# Mutations in a minibinder against a Nostocales plasmid stabilization protein

A leucine near the start of the target, a plasmid stabilization protein from Nostocales, serves both halves of the binding site. Its backbone pairs with the second strand of a 66-residue minibinder, while its side chain meets the binder's second helix, which lies against the target's helices.

Target sequence: MMTLVLASSFKRAFKRLVRRQPELQERIEERLTLLASDPFDPLLQTHKLKGKLSGAWACSVDYDCRIVFNFVQNPESDQEEILLIDIGSHDEVY

Starting binder sequence: MDHMTDAELIAHVRELGRRYGSITRNGDDYVFRPKPGLSGAELAEFIEMVVAFLYSDDPEEFLRNQ

Computed backbone of the complex, before any changes:
């Protein structure tokens, strides 16, 4: 099980997105569960981002919706943690 | 019906958090640490706590009731 670190930017983006598309909430919940369990689950389609977001990762929520995150090292643990940075459509997260 | 939303939801999520993991603050970030060995169903309940937090208008009240 991986620790989830929620940045304030992710919370703001989530509220904006779900207000716009409330049907996505259940899908996002499922994706966060998968992400905490196995960030490389094939259903997530996890991939590394390039360009100005280089070093960050994305996974799929829906065709046009993705979660942007990073792996961060906890200095007090042998395990990486997942820093959730942003969520939204392709145009909103680039 | 503002009265049944945040306070009652926070109380329910607080019970889920105690059972399945912890929430702590780290600067402007919030750390959700599931207990080791959760089943898939238990992890899903822990993530419900994360989603309730994402909806909350007062995240500090959420943490106080943990």
């Amino acid at each position: 099980m991986m620790t989830l670190v929620l940045a304030s930017s992710f919370k703001r983006a989530f509220k904006r997105l779900v207000r716009r598309q409330p049907e996505l909430q259940e899908r996002i919940e499922e994706r966060l569960t998968l992400l905490a369990s196995d960030p490389f689950d094939p259903l997530l389609q996890t991939h590394k981002l390039k360009g100005k977001l280089s070093g960050a990762w994305a996974c799929s929520v829906d065709y046009d919706c993705r979660i942007v995150f990073n792996f961060v090292q906890n200095p007090e643990s042998d395990q990486e943690e997942i820093l959730l940075i942003d969520i939204g459509s392709h145009d909103e997260v680039y | 019906m503002d009265h049944m939303t945040d306070a009652e939801l926070i109380a329910h999520v607080r019970e889920l958090g105690r059972r399945y993991g912890s929430i702590t603050r780290n600067g402007d970030d919030y750390v959700f640490r599931p207990k080791p060995g959760l089943s898939g169903a238990e992890l899903a309940e822990f993530i419900e706590m994360v989603v309730a937090f994402l909806y909350s208008d007062d995240p500090e009240e959420f943490l106080r009731n943990q």

All structures and binding changes are computed by a model that assesses predicted interfaces, and none is measured. Each variant is compared with its parent, the best design up to that point. Mutations are always in the binder.

## Val31Ile and Leu54Tyr

Val31, on the binder's pairing strand, rests on target Val5. Leu54, in the second helix, contacts target Leu6, Phe10, Lys11 and Phe14 and forms a backbone hydrogen bond to Lys11. With Val31Ile and Leu54Tyr, predicted affinity decreases sharply. No reliable bound structure emerges. Tyrosine may be too bulky for the leucine's space, although the strand mutation could also contribute.

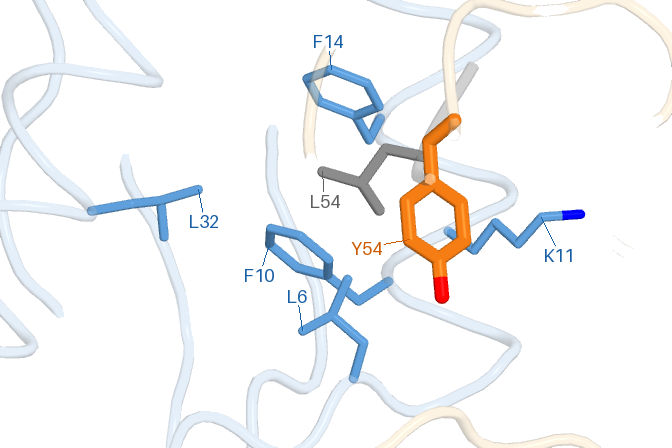
Leu54Tyr near target Leu6, Phe10, Lys11 and Phe14, with the old side chain in gray, the new one in orange and target residues in blue. Dashes in these pictures mark polar contacts in a single prediction; the discussion ignores those that don't recur across predictions.

## Asp28His and Lys35Ile

Both positions lie in binder loops, where Asp28 grazes target Leu6 and Ser8, and Lys35 just reaches target Met1. Predicted affinity is essentially unchanged, and the starting design remains the parent. His28 and Ile35 keep only marginal contact, with target Ser8 and Met1 respectively, which probably explains why their chemistry matters little.

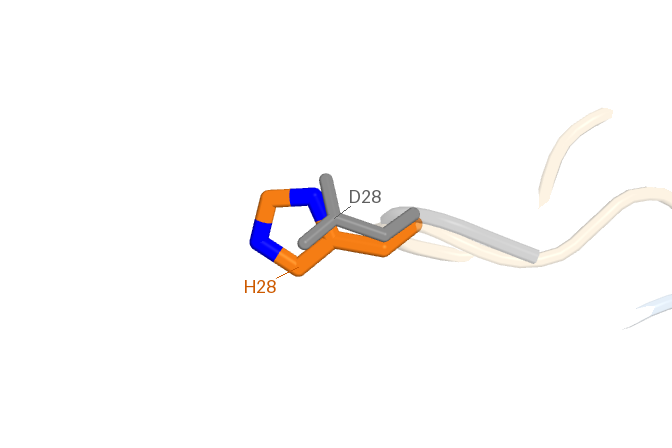
Asp28His, with no target residue near enough to be drawn.

## Phe32Met and Val51Asn

Binder Phe32 pairs its backbone with target Leu4 and leans on Leu6, while the helical Val51 sits against target Gln25 and Glu29. The two mutations are expected to reduce affinity. Met32 keeps the pairing and Asn51 hydrogen-bonds to target Glu29, but binder Val50 and Phe53 leave target Leu6, and binder Tyr55 loses its hydrogen bond to target Gln25. The new polar contact apparently does not make up for a less well seated helix.

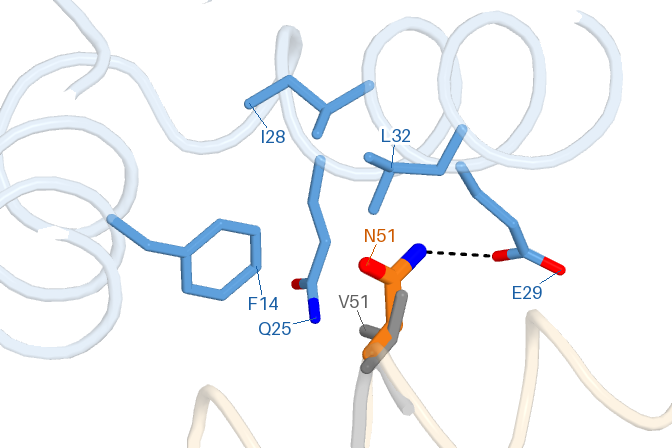
Val51Asn among target Phe14, Gln25, Ile28, Glu29 and Leu32.

## Arg33Phe and Lys35Leu

Arg33, on the pairing strand, contacts target Thr3 and forms a salt bridge with target Glu81; the loop residue Lys35 brushes target Met1. The predicted effect of making both hydrophobic is negative. Phe33 retains the Thr3 contact without the salt bridge, and Leu35 stays peripheral. Lost positive charge or a poorly buried ring could be responsible.

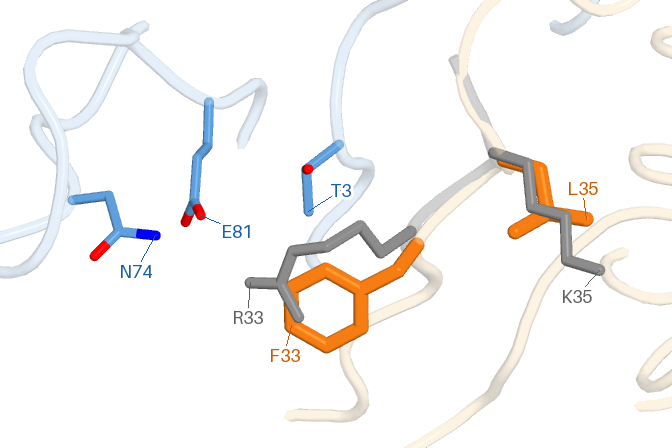
Arg33Phe and Lys35Leu with target Thr3, Asn74 and Glu81.

## Tyr30Val and Phe32Trp

Binder Tyr30 and Phe32 make the backbone hydrogen bonds to target Leu6 and Leu4, respectively, and Phe32 also packs against Leu6. Predicted affinity decreases in this variant. The strands still pair, but binder Phe53 loses its contacts with target Leu6 and Lys11. The larger tryptophan may displace the helix, or valine may support it less well than an aromatic ring does.

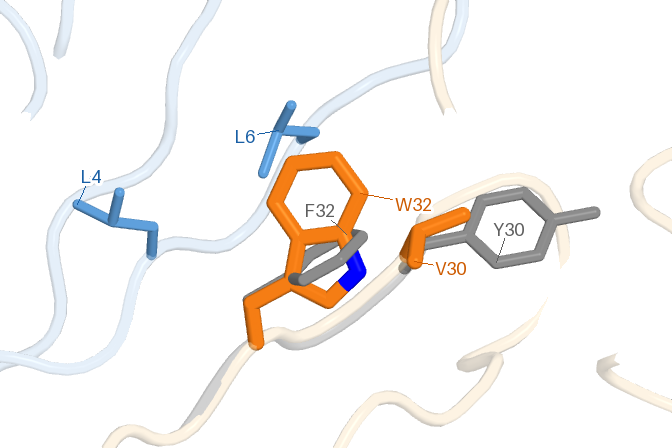
Phe32Trp and Tyr30Val beside target Leu4 and Leu6.

## Leu54Gly and Asp57Val

Binder Leu54 occupies the patch formed by target Leu6, Phe10 and Phe14, and Asp57, in the following loop, forms a salt bridge with target Lys15. This pair of mutations is expected to reduce affinity. Gly54 hardly reaches the target, and Val57 makes no lasting contact. Hydrophobic burial and a charge pair disappear together, so either may account for the result.

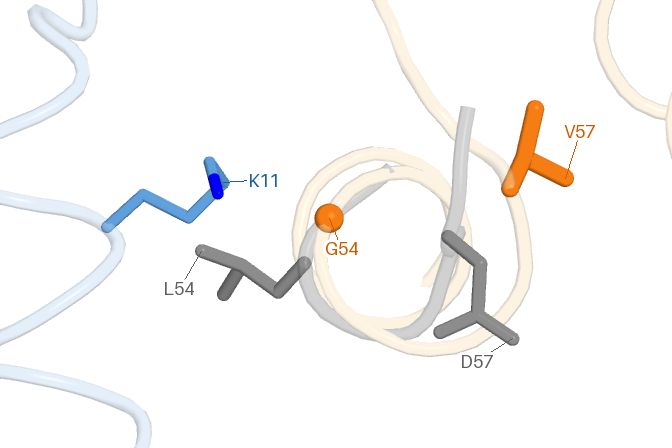
Leu54Gly and Asp57Val near target Lys11, with the parent binder overlaid on the new pose.

## Val51Met and Leu54Tyr

These positions are a helical turn apart, with Val51 against target Gln25 and Glu29 and Leu54 on the hydrophobic patch. The predicted effect is negative. Met51 extends to target Leu6, Phe14 and Leu32, whereas Tyr54 touches Leu6 and Lys11 but neither phenylalanine of the patch. Methionine may partly fill in for the leucine, which would fit a milder loss than when Leu54Tyr accompanies Val31Ile.

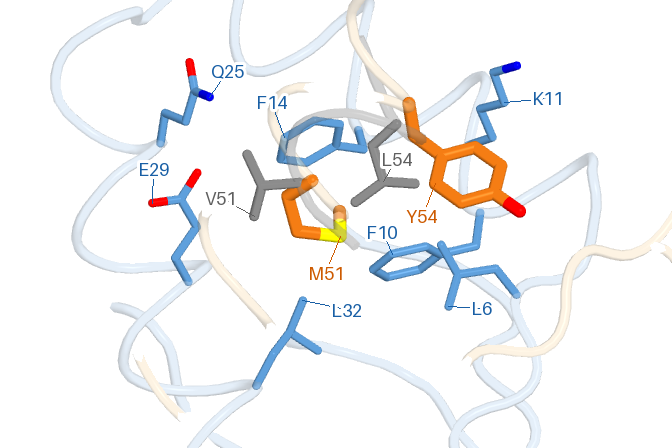
Leu54Tyr and Val51Met with target Leu6, Phe10, Lys11, Phe14, Gln25, Glu29 and Leu32.

## Asp29Met and Arg33Ile

On the pairing strand, Asp29 lies against target Val5, and Arg33 engages target Thr3 and Glu81. The predicted effect is neutral, so the parent is retained. Met29 keeps the Val5 contact, while Ile33 only skims Thr3 and cannot form the salt bridge. That bridge therefore seems dispensable, unless the methionine offsets its loss.

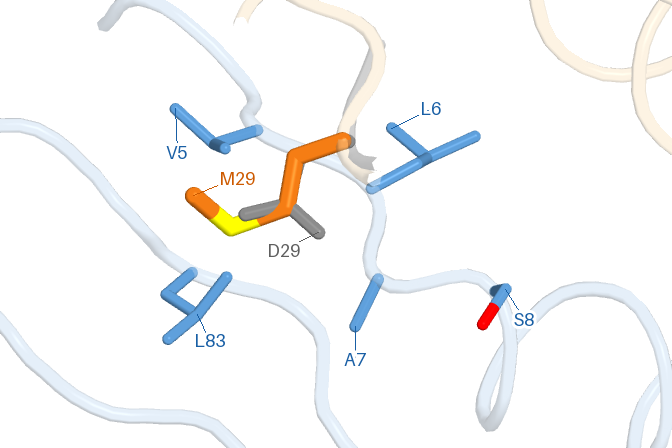
Asp29Met near target Val5, Leu6, Ala7, Ser8 and Leu83.

## Tyr30Arg and Ile47Met

Binder Tyr30 pairs with the backbone of target Leu6, and the helical Ile47 fits against target Glu29, Leu32 and Thr33. The variant is expected to reduce affinity greatly. Arg30 preserves the backbone bond, and Met47 trades target Glu29 for Leu4, while binder Pro34, Leu43 and Phe53 slip from target Met2, Ala36 and Lys11, respectively. A charge beside Leu6 and a more flexible side chain at position 47 are both plausible costs, although the contacts do not fully explain so large a loss.

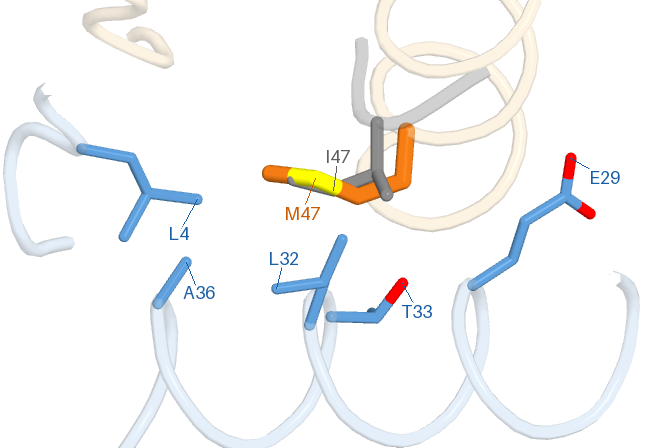
Ile47Met among target Leu4, Glu29, Leu32, Thr33 and Ala36.

## Asp29Thr and Leu54Ser

In the parent, Asp29 touches target Val5, and Leu54 spans target Leu6, Phe10, Lys11 and Phe14. Predicted affinity decreases with these mutations. Thr29 adds a contact with target Leu6, but Ser54 reaches only Phe14. A small polar side chain probably leaves the hydrophobic patch poorly covered.

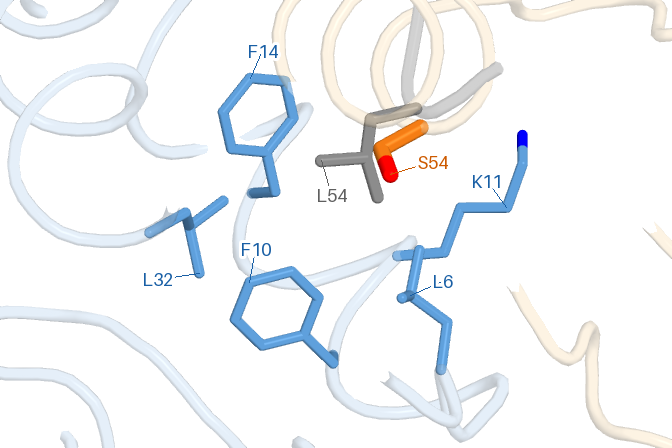
Leu54Ser facing target Leu6, Phe10, Lys11, Phe14 and Leu32.

## Arg33Gln and Ile47Lys

Arg33 contacts target Thr3 and Glu81 from the binder's strand, and Ile47 contacts target Glu29, Leu32 and Thr33 from its helix. Here the predicted effect is strongly negative. The binder cannot be placed with confidence, so its contacts are unknown. Because other replacements of Arg33 fare less badly, the likelier cause is a lysine charge pressed against target Leu32.

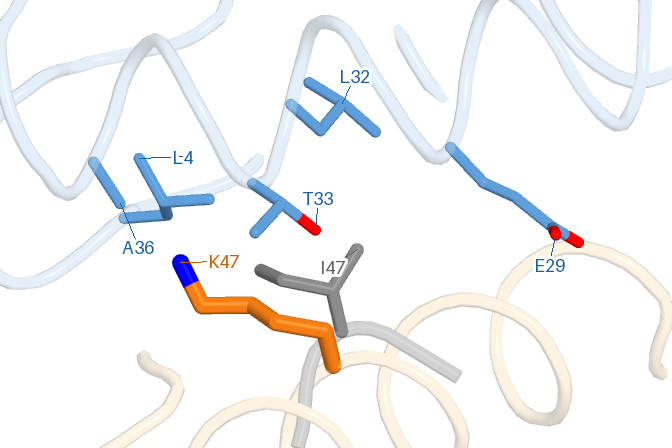
Ile47Lys with target Leu4, Glu29, Leu32, Thr33 and Ala36.

## Asp28Gly and Phe53Leu

The loop residue Asp28 lies at the fringe of target Leu6 and Ser8. The helical Phe53 packs against target Leu6 and Lys11, with a backbone hydrogen bond to the latter. Mutating both is expected to reduce affinity. Gly28 remains marginal, Leu53 has no stable target contact, and binder Leu54 loses its packing on target Phe10 and its hydrogen bond to Lys11. The aromatic ring may help to position this end of the helix.

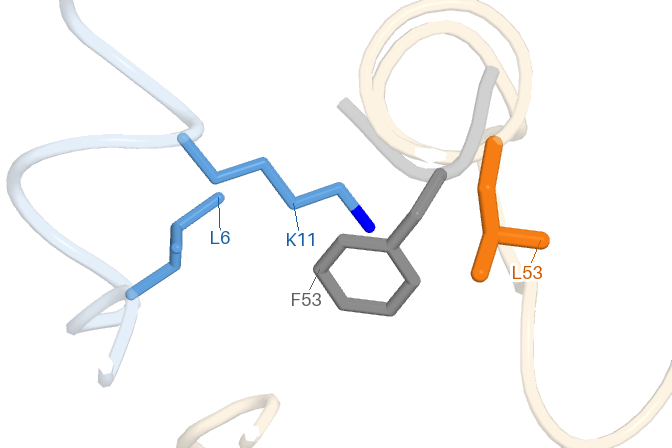
Phe53Leu beside target Leu6 and Lys11.

## Glu48Arg and Leu54Asp

Binder Glu48 sits close to the like charge of target Glu29, and Leu54, further along the helix, covers the hydrophobic patch. Predicted affinity decreases steeply, and no dependable complex is obtained. Arginine could in principle relieve the repulsion, but the cost of burying aspartate against target Phe10 and Phe14 probably outweighs any benefit.

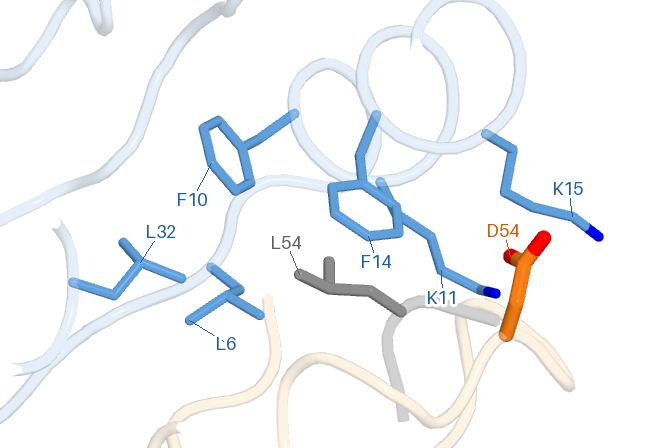
Leu54Asp near target Leu6, Phe10, Lys11 and Phe14, with the variant overlaid on the parent's pose.

## Asp29Arg and Pro34Ile

At opposite ends of the pairing strand, Asp29 meets target Val5, and Pro34 meets target Met1 and Met2. The predicted effect of this variant is negative. Arg29 additionally reaches target Leu83, and binder Asp28 gains a backbone hydrogen bond to target Ser8. However, Ile34 misses Met2, and binder Leu43 and Phe53 lose target Ala36 and Leu6, respectively. Proline's rigidity may help to hold the strand and helix in place.

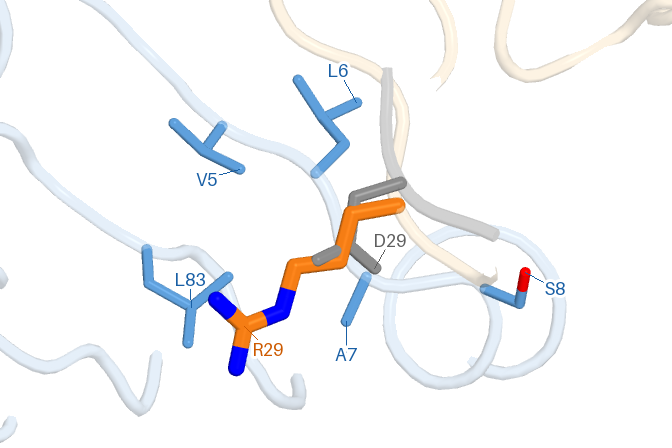
Asp29Arg alongside target Val5, Leu6, Ala7, Ser8 and Leu83.

## Phe53Tyr and Leu54Phe

These neighbors in the binder's helix both contact target Leu6 and Lys11, and Leu54 also reaches Phe10 and Phe14. Enlarging both is expected to reduce affinity severely. The model finds no trustworthy binding arrangement. Phenylalanine is hydrophobic, so its shape may be the problem at position 54, though the added hydroxyl at 53 cannot be excluded.

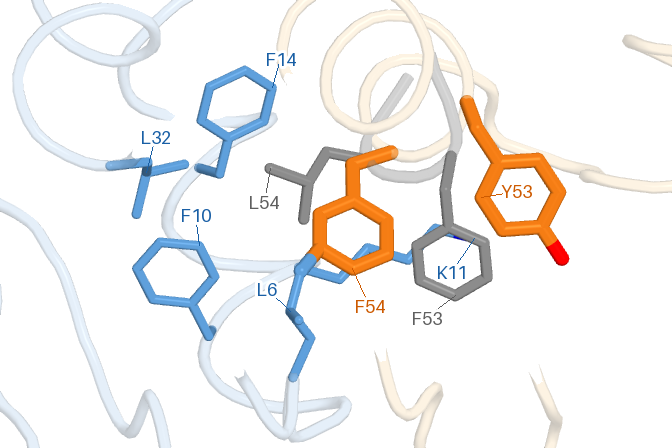
Leu54Phe and Phe53Tyr with target Leu6, Phe10, Lys11, Phe14 and Leu32.

## Tyr30Phe and Phe32Ala

Binder Tyr30 engages target Leu6 through its backbone, while Phe32 pairs with target Leu4 and packs against Leu6. Predicted affinity increases greatly, and this variant becomes the parent.

Both backbone bonds persist, and the packing against target Leu6 passes from position 32 to Phe30. Binder Asp29, Glu48 and Val51 gain contacts with target Ala7, Glu29 and Phe14, respectively, although Tyr55 leaves target Gln25 and Phe53 loses its hydrogen bond to target Lys11. A ring without a hydroxyl may suit the nonpolar Leu6, and less bulk at 32 may let the helix settle. Neither mutation is tested alone.

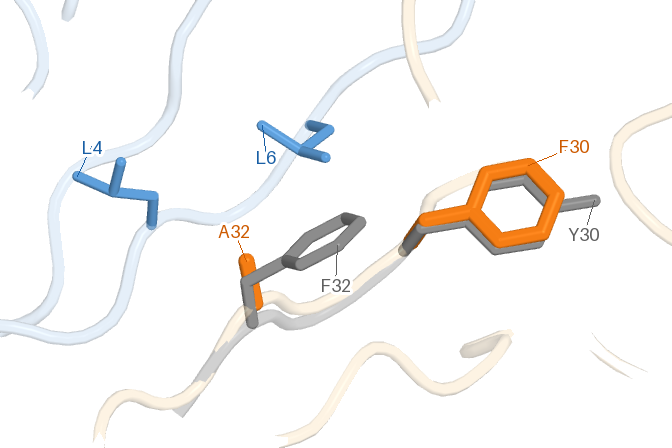
Tyr30Phe and Phe32Ala beside target Leu4 and Leu6.

## Phe30Val and Pro34Arg

In the new parent, Phe30 both pairs with and packs against target Leu6, and Pro34 contacts target Met1 and Met2. The predicted effect is large and negative, so neither mutation is kept. Val30 still touches Leu6, but Arg34 loses Met2, binder Leu43 leaves target Ala36, and binder Asp57 loses a salt bridge with target Arg19. With alanine at 32, valine may leave the region underfilled, and the missing Met2 contact echoes the Pro34Ile variant.

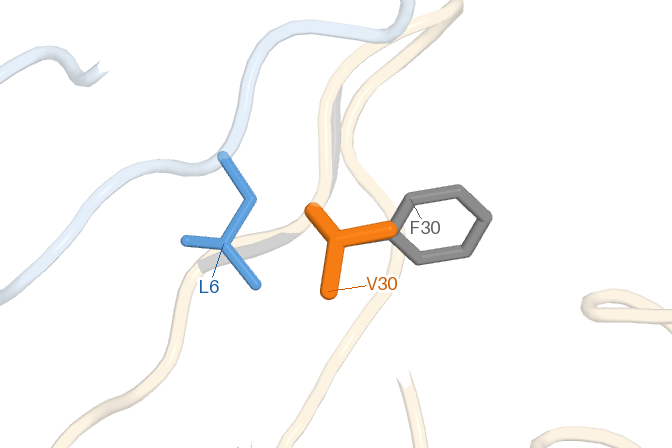
Phe30Val next to target Leu6.

## Asn26Arg and Ser56Val

Asn26, on the binder's first strand, has no persistent target contact. Ser56, in the loop after the second helix, makes backbone hydrogen bonds to target Lys11 and Lys15. The two mutations are expected to enhance affinity substantially, and both are carried forward.

Arg26 lies against target Pro75 and forms a salt bridge with Glu81, while Val56 keeps the bond to Lys11. Binder Tyr55 regains target Gln25, although Asp29, Pro34 and Glu48 lose their packing on target Ala7, Met1 and Glu29, respectively. The long, positive arginine plausibly helps by extending the interface to an acidic rim, but valine may share the credit.

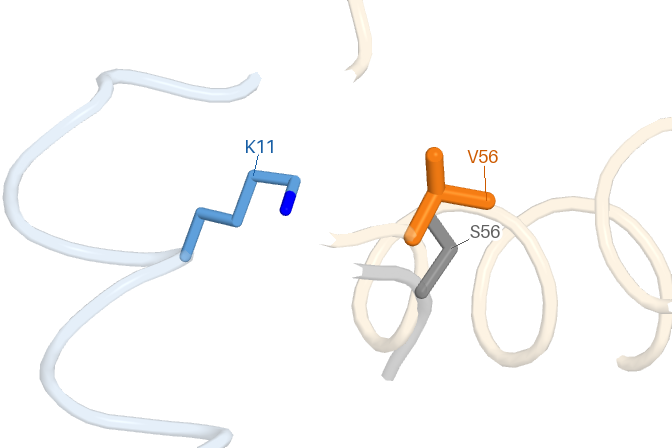
Ser56Val next to target Lys11.

## The resulting design

The best design combines Asn26Arg, Tyr30Phe, Phe32Ala and Ser56Val. Its interface is modelled with confidence, and its predicted affinity is far higher than that of the start.

Final binder sequence: MDHMTDAELIAHVRELGRRYGSITRRGDDFVARPKPGLSGAELAEFIEMVVAFLYVDDPEEFLRNQ

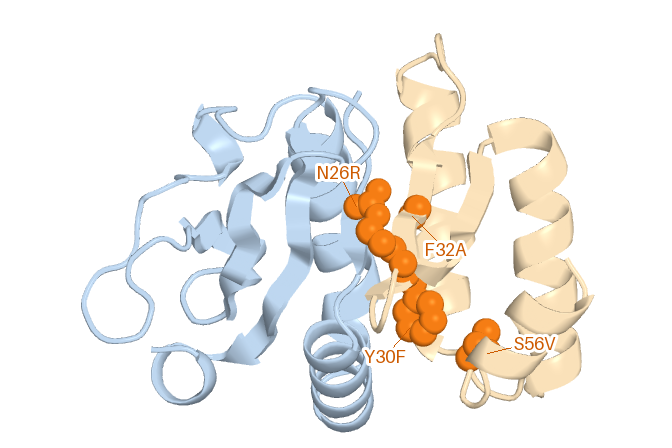
The whole final complex, with the target in pale blue, the binder in pale orange and side chains that differ from the start as orange spheres.

## What the target wants from a binder

The predictions favor a strand whose backbone pairs with target Leu4 and Leu6. They prefer phenylalanine at binder position 30 together with a small residue at 32, and proline at 34 against target Met2. Because all mutations come in pairs, preferences at single positions remain inferences.

Along the binder's helix, the predictions favor closely fitting hydrophobic side chains: Leu43 and Ile47 against the target helix bearing Thr33, Phe53 on target Leu6, and Leu54 on target Phe10 and Phe14, flanked by Val51 and Tyr55. Leucine at 54 has the most support, since predicted affinity decreases in every variant that makes it smaller, polar, charged or aromatic.

At the rim, the favored design has Arg26 reaching target Glu81, valine at 56, and Asp57 paired with target Lys15, while binder positions 28, 29, 33 and 35 tolerate some substitutions. The predictions argue against charge at binder positions 30, 47 or 54, against losing the ring at 30 or 53 or the proline at 34, and against adding peripheral contacts at the expense of central hydrophobic packing.